The target was a hemerythrin-like domain-containing protein from Methylomonas denitrificans, with the sequence: MSKFTWRDDYRVGNDLVDGQHEHLFKLANKVFDAQDKHALKHCLQELFRYVRKHFKDEERLMSQLSYPDYDHHLQLHNEIELKLSKIDAGFKSDQFSITALHTLMNDWLLDHILKDDRSIGEWARKRR

The starting design was an 81-residue minibinder: MSKEEIKEKYKKELEEFAEEAKKQGISEKEFEEGLDYLKDSELEFMFMMYRFVAEKGNPELTEWFKRKVAREIRELLKEKQ

Backbone model:
């Protein structure tokens, strides 16, 4: 049973970004399949590592395209990374927060992928 | 969904969370008050994630999750009082 259903209308029209977004949905769903606390931690670490990779790849793409809102988009990435780091630290101290995870996955990460990244795809098409 | 609709949909999970909260000294009134401080989406996510956790059949994981729920309720009560 999957929490996050990938849909084709989520595509922004750039193959790199779209492939990474689809993989992020897959990694997010693996969290719900964890069989024990160690598996849950590993799933979250894998997800967070890939989010950071995706952000770096996207920042590189934005620079290559001279994306006009680069600084604002970078700020959005930095805000999400701070929340990732907070959740990571919570596992070390046994202060894991379910509501913080919800906020990260639903309010920031998912909204970012579905809304904020769309204009990158639009800009990339214009630069072709 | 409203909070009442969420509580009805996840009634079994709600009862399990209430039982753990009672073990930790959280009164029934405090538990209901704590749930009211959560956003509807946070409450639904908490129940849904527990349902997936419980389907795995690992009591160590389910007990850990219920304890984290009770801890979050206690934190909310401290912040809002």
């Amino acid at each position: 049973m999957s929490k996050f259903t990938w849909r084709d209308d989520y595509r922004v029209g750039n193959d790199l970004v779209d492939g990474q977004h689809e993989h992020l949905f897959k990694l997010a769903n693996k969290v719900f399949d964890a069989q024990d606390k160690h598996a849950l931690k590993h799933c979250l670490q894998e997800l967070f590592r890939y989010v950071r990779k995706h952000f770096k790849d996207e920042e590189r793409l934005m620079s290559q395209l001279s994306y006009p809102d680069y600084d604002h988009h970078l700020q959005l990435h930095n805000e999400i990374e701070l929340k990732l780091s907070k959740i990571d630290a919570g596992f070390k101290s046994d202060q894991f927060s379910i509501t913080a995870l919800h906020t990260l996955m639903n309010d920031w990460l998912l909204d970012h992928i579905l809304k904020d990244d769309r204009s990158i795809g639009e800009w990339a098409r214009k630069r072709r | 969904m409203s909070k009442e609709e969420i509580k009805e949909k996840y009634k079994k999970e709600l009862e399990e969370f209430a039982e753990e909260a009672k073990k930790q000294g959280i009164s029934e009134k405090e538990f209901e008050e704590g749930l009211d401080y959560l956003k509807d989406s946070e409450l639904e996510f908490m129940f849904m994630m527990y349902r997936f956790v419980a389907e795995k059949g690992n009591p160590e994981l389910t007990e850990w999750f219920k304890r984290k729920v009770a801890r979050e309720i206690r934190e909310l009560l401290k912040e809002k009082q």

The site combined hydrophobic target residues, including Phe32, Leu40, Phe96, Ile98 and Leu101, with polar ones such as Gln35, Asp94, Thr99 and His102. The binder met it mainly through its fourth and fifth helices. All structures and binding effects described here were computed, not measured.

The first candidate put phenylalanine in place of binder Met49, which lay against target Phe32 and Leu101, and tryptophan in place of Leu61, which touched target Asp36 and Lys37. In this variant, predicted recognition of the target was poorer. No reliable pose emerged, and neither edit could be singled out.

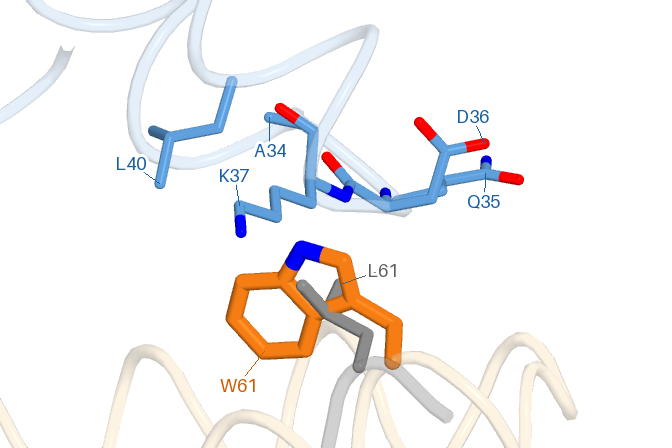
Tryptophan in place of Leu61 is shown near target Ala34 to Lys37 and Leu40, with the old side chain gray, the new one orange and target residues blue. Throughout, dashed lines are the polar contacts of just the one model drawn; the text goes by what most predictions agree on, which may be fewer bonds.

The next candidate had alanine in place of Phe52, a fourth-helix residue resting on target Met1 and Phe32. Its predicted association with the target was favored over the starting design, and it became the running best. Ala52 still touched Phe32, while binder Met49 now reached target Leu40. Removing the ring may have let the helix settle more comfortably.

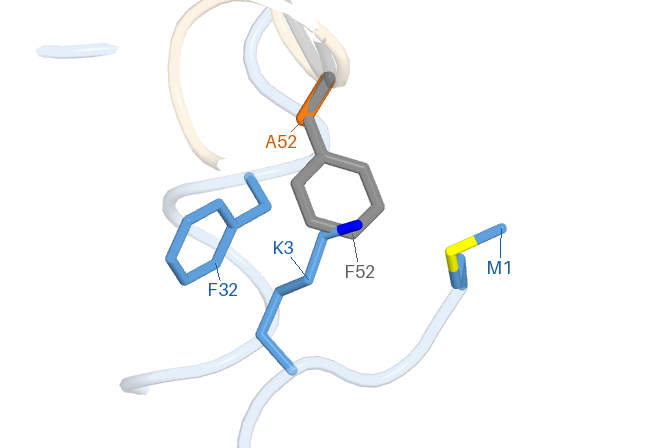
Alanine in place of Phe52 is shown with target Met1, Lys3 and Phe32.

Phenylalanine in place of Met49, by then touching target Phe32, Leu40 and Leu101, was next tried alone. Modelled engagement of the target intensified greatly, and the edit joined Ala52 in the running best. Phe49 kept those partners and added Val31, suggesting that a rigid ring filled this hydrophobic patch better than a flexible chain.

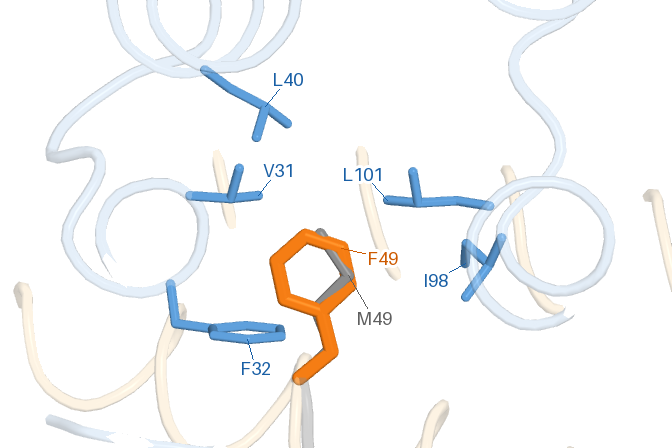
Phenylalanine in place of Met49 is shown among target Val31, Phe32, Leu40, Ile98 and Leu101.

Another candidate combined isoleucine in place of Glu42, which lay against target Thr99 and His102, with valine in place of Arg71, which hydrogen-bonded to the backbone of target Gln95 and Phe96. With these edits, contact with the target was predicted to weaken sharply. Ile42 retained both neighbors, but Val71 made no lasting contact. The lost hydrogen bonds were a plausible cause, although the edits were not separated.

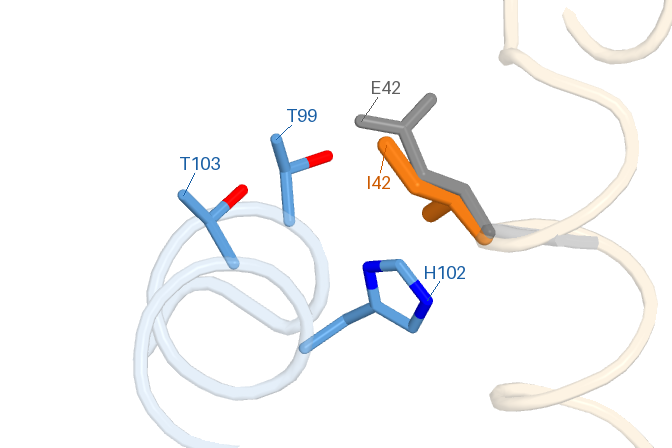
Isoleucine in place of Glu42 is shown beside target Thr99, His102 and Thr103.

Threonine was then put in place of Ala52, which touched target Phe32. Predicted recognition was much poorer. Thr52 still met Phe32, but binder Phe49, Lys56 and Leu61 lost target Leu101, Gln35 and Lys37, respectively. A branched, polar side chain may have shifted the binder where alanine fitted easily.

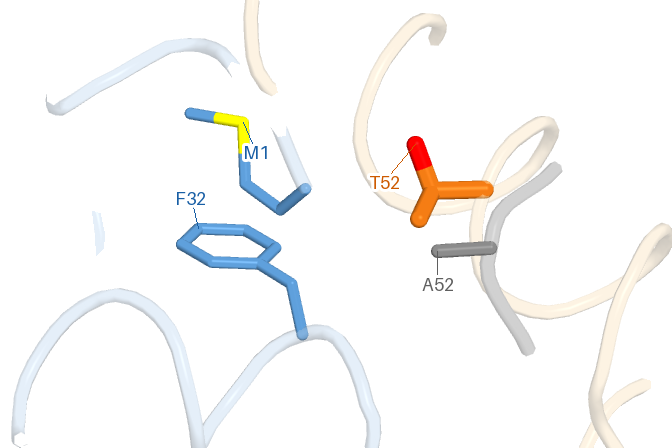
Threonine in place of Ala52 is shown with target Met1 and Phe32.

The following candidate carried leucine in place of Phe45, which contacted target Phe32, Ile98, Leu101, His102 and Met105, and valine in place of Met46, which touched Ile98. Its computed association was strongly disfavored relative to the running best. The binder could not be placed with confidence. Shrinking both side chains may have underfilled the hydrophobic center.

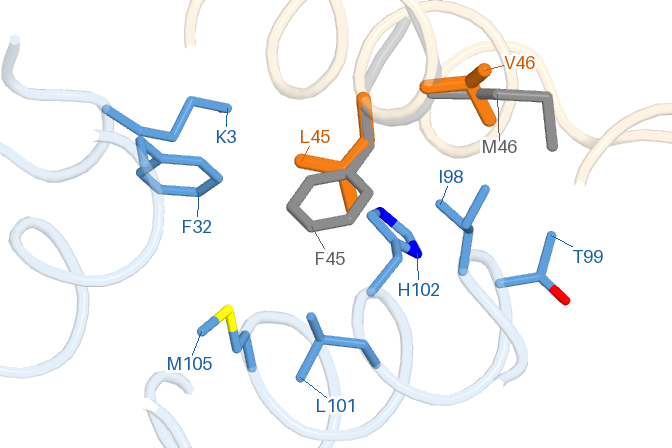
Leucine in place of Phe45 and valine in place of Met46 are laid onto the earlier design's pose, near target Phe32, Ile98, Leu101, His102 and Met105.

Tyrosine in place of Glu42 altered the residue facing target Thr99 and His102. Modelled engagement waned severely. With no dependable pose, contacts offered no explanation, though this polar spot may suit a carboxylate better than a hydrophobic group.

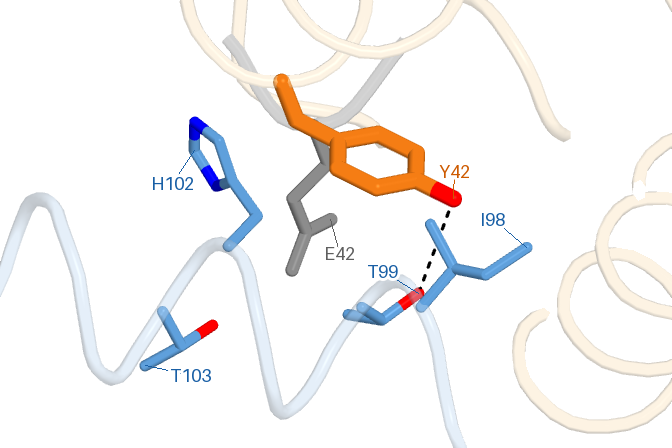
Tyrosine in place of Glu42 is shown with target Ile98, Thr99, His102 and Thr103.

Glutamine was next put in place of Ser41, a fourth-helix residue joined to target His102 by a backbone hydrogen bond. Contact with the target was expected to weaken greatly. Gln41 only grazed His102, and binder Met46 and Phe49 lost target Ile98 and Leu101, respectively. The longer side chain probably disturbed a close approach.

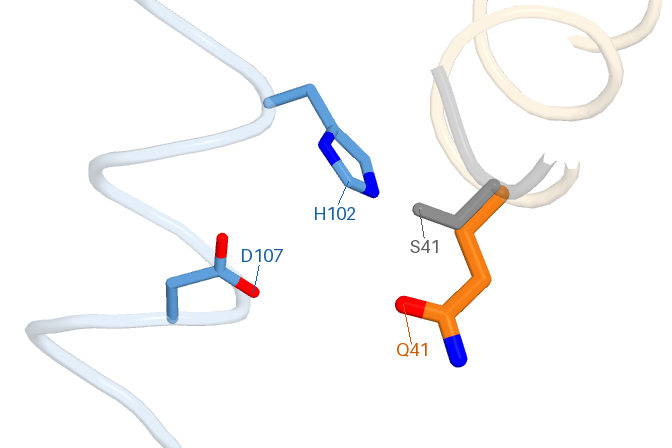
Glutamine in place of Ser41 is shown near target His102 and Asp107.

A further candidate paired valine in place of Phe45, at the hydrophobic center, with asparagine in place of Leu61, beside target Asp36 and Lys37. Predicted recognition was far poorer. No trustworthy pose was found; both edits removed nonpolar surface, and either could have been responsible.

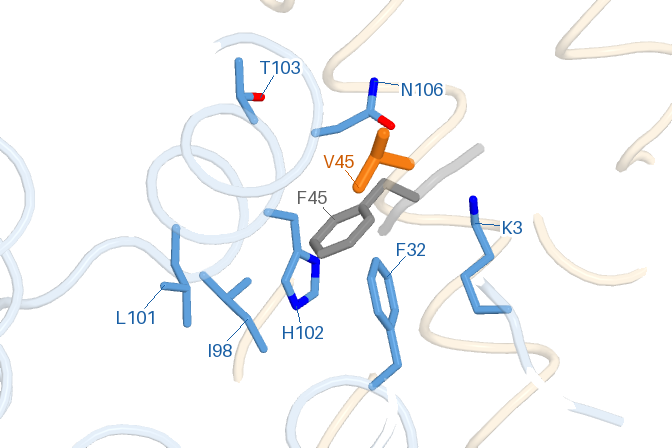
Valine in place of Phe45 is shown with target residues including Phe32, Ile98, Leu101 and His102.

Isoleucine in place of Glu55 changed a fourth-helix residue that only brushed target Met1. The predicted association was strongly disfavored relative to the running best. The pose became uncertain, which the loss of so faint a contact did not explain.

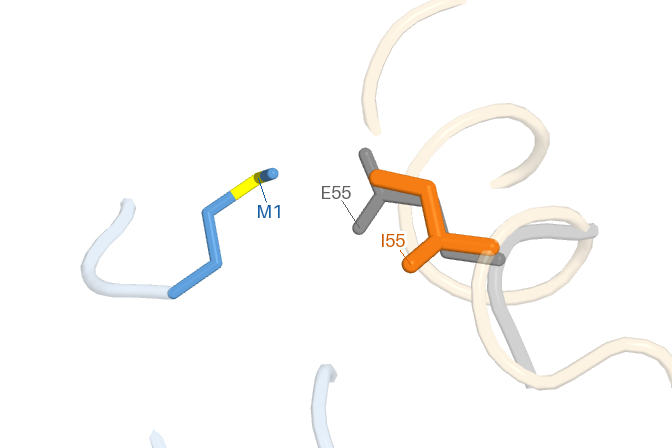
Isoleucine in place of Glu55 is shown with target Met1.

Two fifth-helix edits followed: tryptophan in place of Leu61, which touched target Asp36 and Lys37, and glutamine in place of Lys68, which formed a salt bridge and a backbone hydrogen bond with target Asp94. Modelled engagement intensified, and both edits entered the running best. Trp61 spread across Ala34 to Lys37 and Leu40, and hydrogen-bonded to the Ala34 backbone. Gln68 bonded to the Phe96 backbone. Together these gains apparently outweighed the loss of that salt bridge and another between binder Lys56 and target Asp33. Phe49 and Trp61 had fared poorly together in the first candidate, so their value seemingly depended on context, perhaps Ala52 or Gln68.

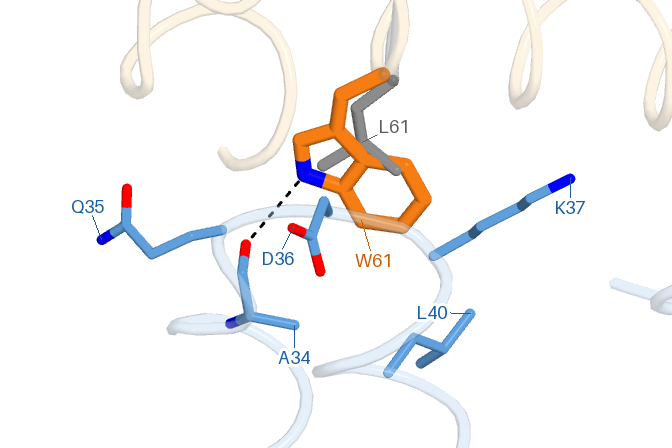
Tryptophan in place of Leu61 is shown beside target Ala34, Gln35, Asp36, Lys37 and Leu40.

Glutamate was then put in place of Gln68, the partner of the target Phe96 backbone. Contact with the target was predicted to weaken. The backbone bond remained, but binder Trp64 lost its hydrogen bond to target Asp94. A negative charge near that aspartate was probably unwelcome.

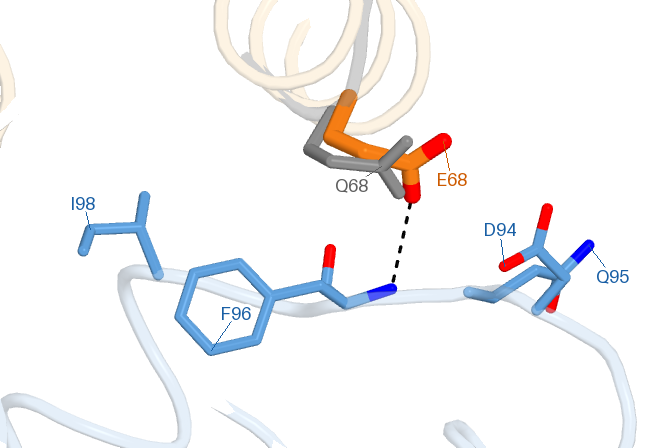
Glutamate in place of Gln68 is shown with target Asp94, Gln95, Phe96 and Ile98.

Isoleucine in place of Phe45 changed a residue that now touched target Lys3, Phe32, Ile98, Leu101, His102 and Met105. Predicted recognition was much poorer. Ile45 missed Ile98, Leu101 and Met105, and binder Ser41 lost its hydrogen bond to His102. As a lone edit, it suggested that the ring's reach mattered beyond hydrophobicity alone.

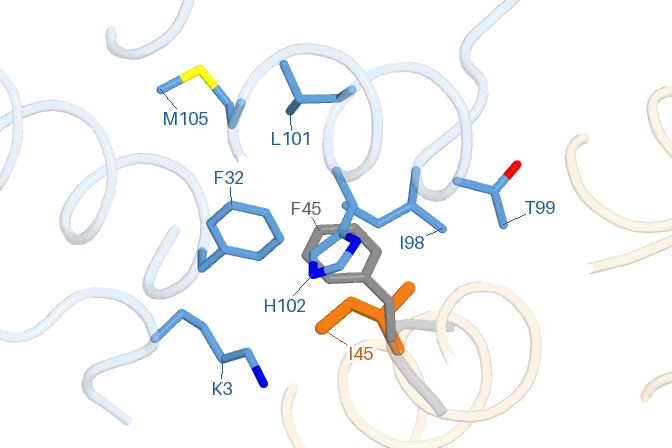
Isoleucine in place of Phe45 is shown among target residues including Phe32, Ile98, Leu101, His102 and Met105.

Aspartate in place of Glu55 shortened a side chain with no persistent target contact. The computed association was on par with the running best, which was retained. Asp55 likewise stayed clear of the target. Set beside the isoleucine result, this hinted that charge or polarity mattered here more than length.

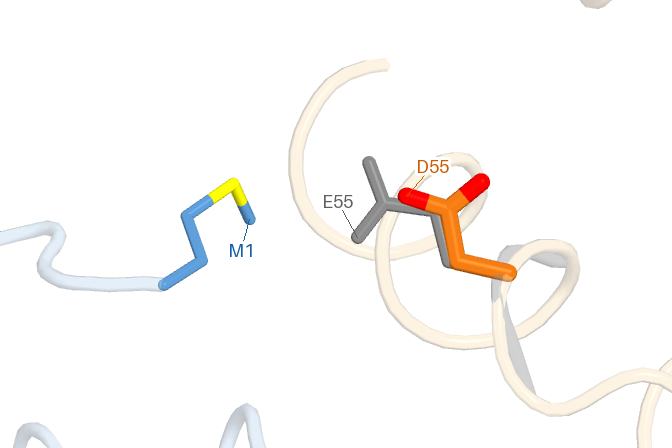
Aspartate in place of Glu55 is shown with target Met1.

Another candidate had leucine in place of the central Phe45 and tryptophan in place of Phe49, which then touched target Val31, Phe32 and Phe96. Modelled engagement waned. Trp49 added Leu40, Ile98 and Leu101, but Leu45 lost Ile98, Leu101 and Met105, and binder Asn58 lost its bond to the target Gln35 backbone. Extra bulk at position 49 apparently did not make up for the smaller side chain at 45.

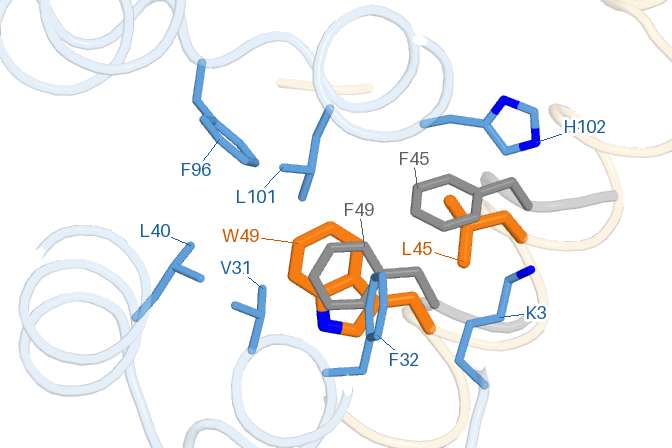
Tryptophan in place of Phe49 and leucine in place of Phe45 are shown near target Val31, Phe32, Leu40, Phe96, Leu101 and His102.

Aspartate in place of Leu38, a loop residue grazing target Thr99, was combined with alanine in place of Ser41, which hydrogen-bonded to target His102. Contact with the target was expected to weaken. Asp38 held no stable contact, and Ala41 only skimmed His102. The missing hydrogen bond was a likely contributor, though not an isolated one.

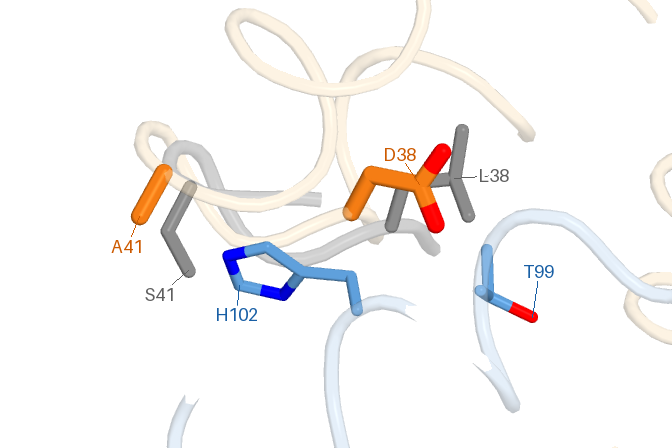
Alanine in place of Ser41 and aspartate in place of Leu38 are shown with target Thr99 and His102.

The best design overall carried Phe49, Ala52, Trp61 and Gln68, and was predicted to bind far better than the start, with a confidently modelled interface: MSKEEIKEKYKKELEEFAEEAKKQGISEKEFEEGLDYLKDSELEFMFMFYRAVAEKGNPEWTEWFKRQVAREIRELLKEKQ

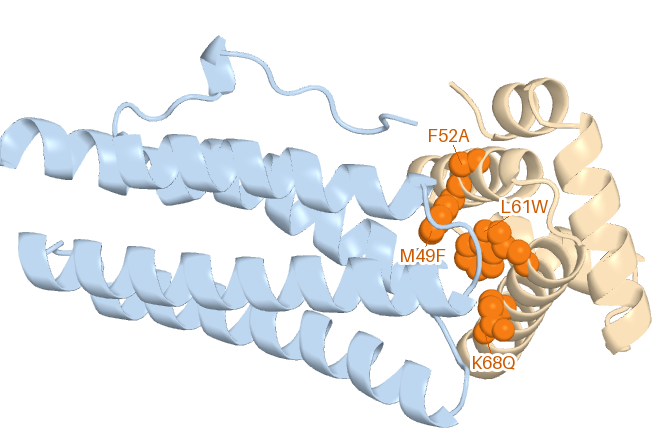
The final complex is shown with the target pale blue, the binder pale orange and the side chains that differ from the start as orange spheres.

For this target, the predictions favored phenylalanines at binder positions 45 and 49, covering the hydrophobic surface around target Phe32, with a small alanine nearby at 52. They favored tryptophan at 61, along target Ala34 to Leu40, together with neutral glutamine at 68, bonding to the Phe96 backbone. They also supported keeping Ser41 and Glu42 beside target His102, an acidic residue at 55 and, less certainly, Arg71. Trp64 and Glu72, never edited, added hydrogen bonds to target Asp94 and to the Ser97 to Thr99 stretch, respectively. The predictions argued against smaller aliphatic residues at 45, glutamine at 41, tyrosine at 42, threonine at 52, isoleucine at 55 and a negative charge at 68.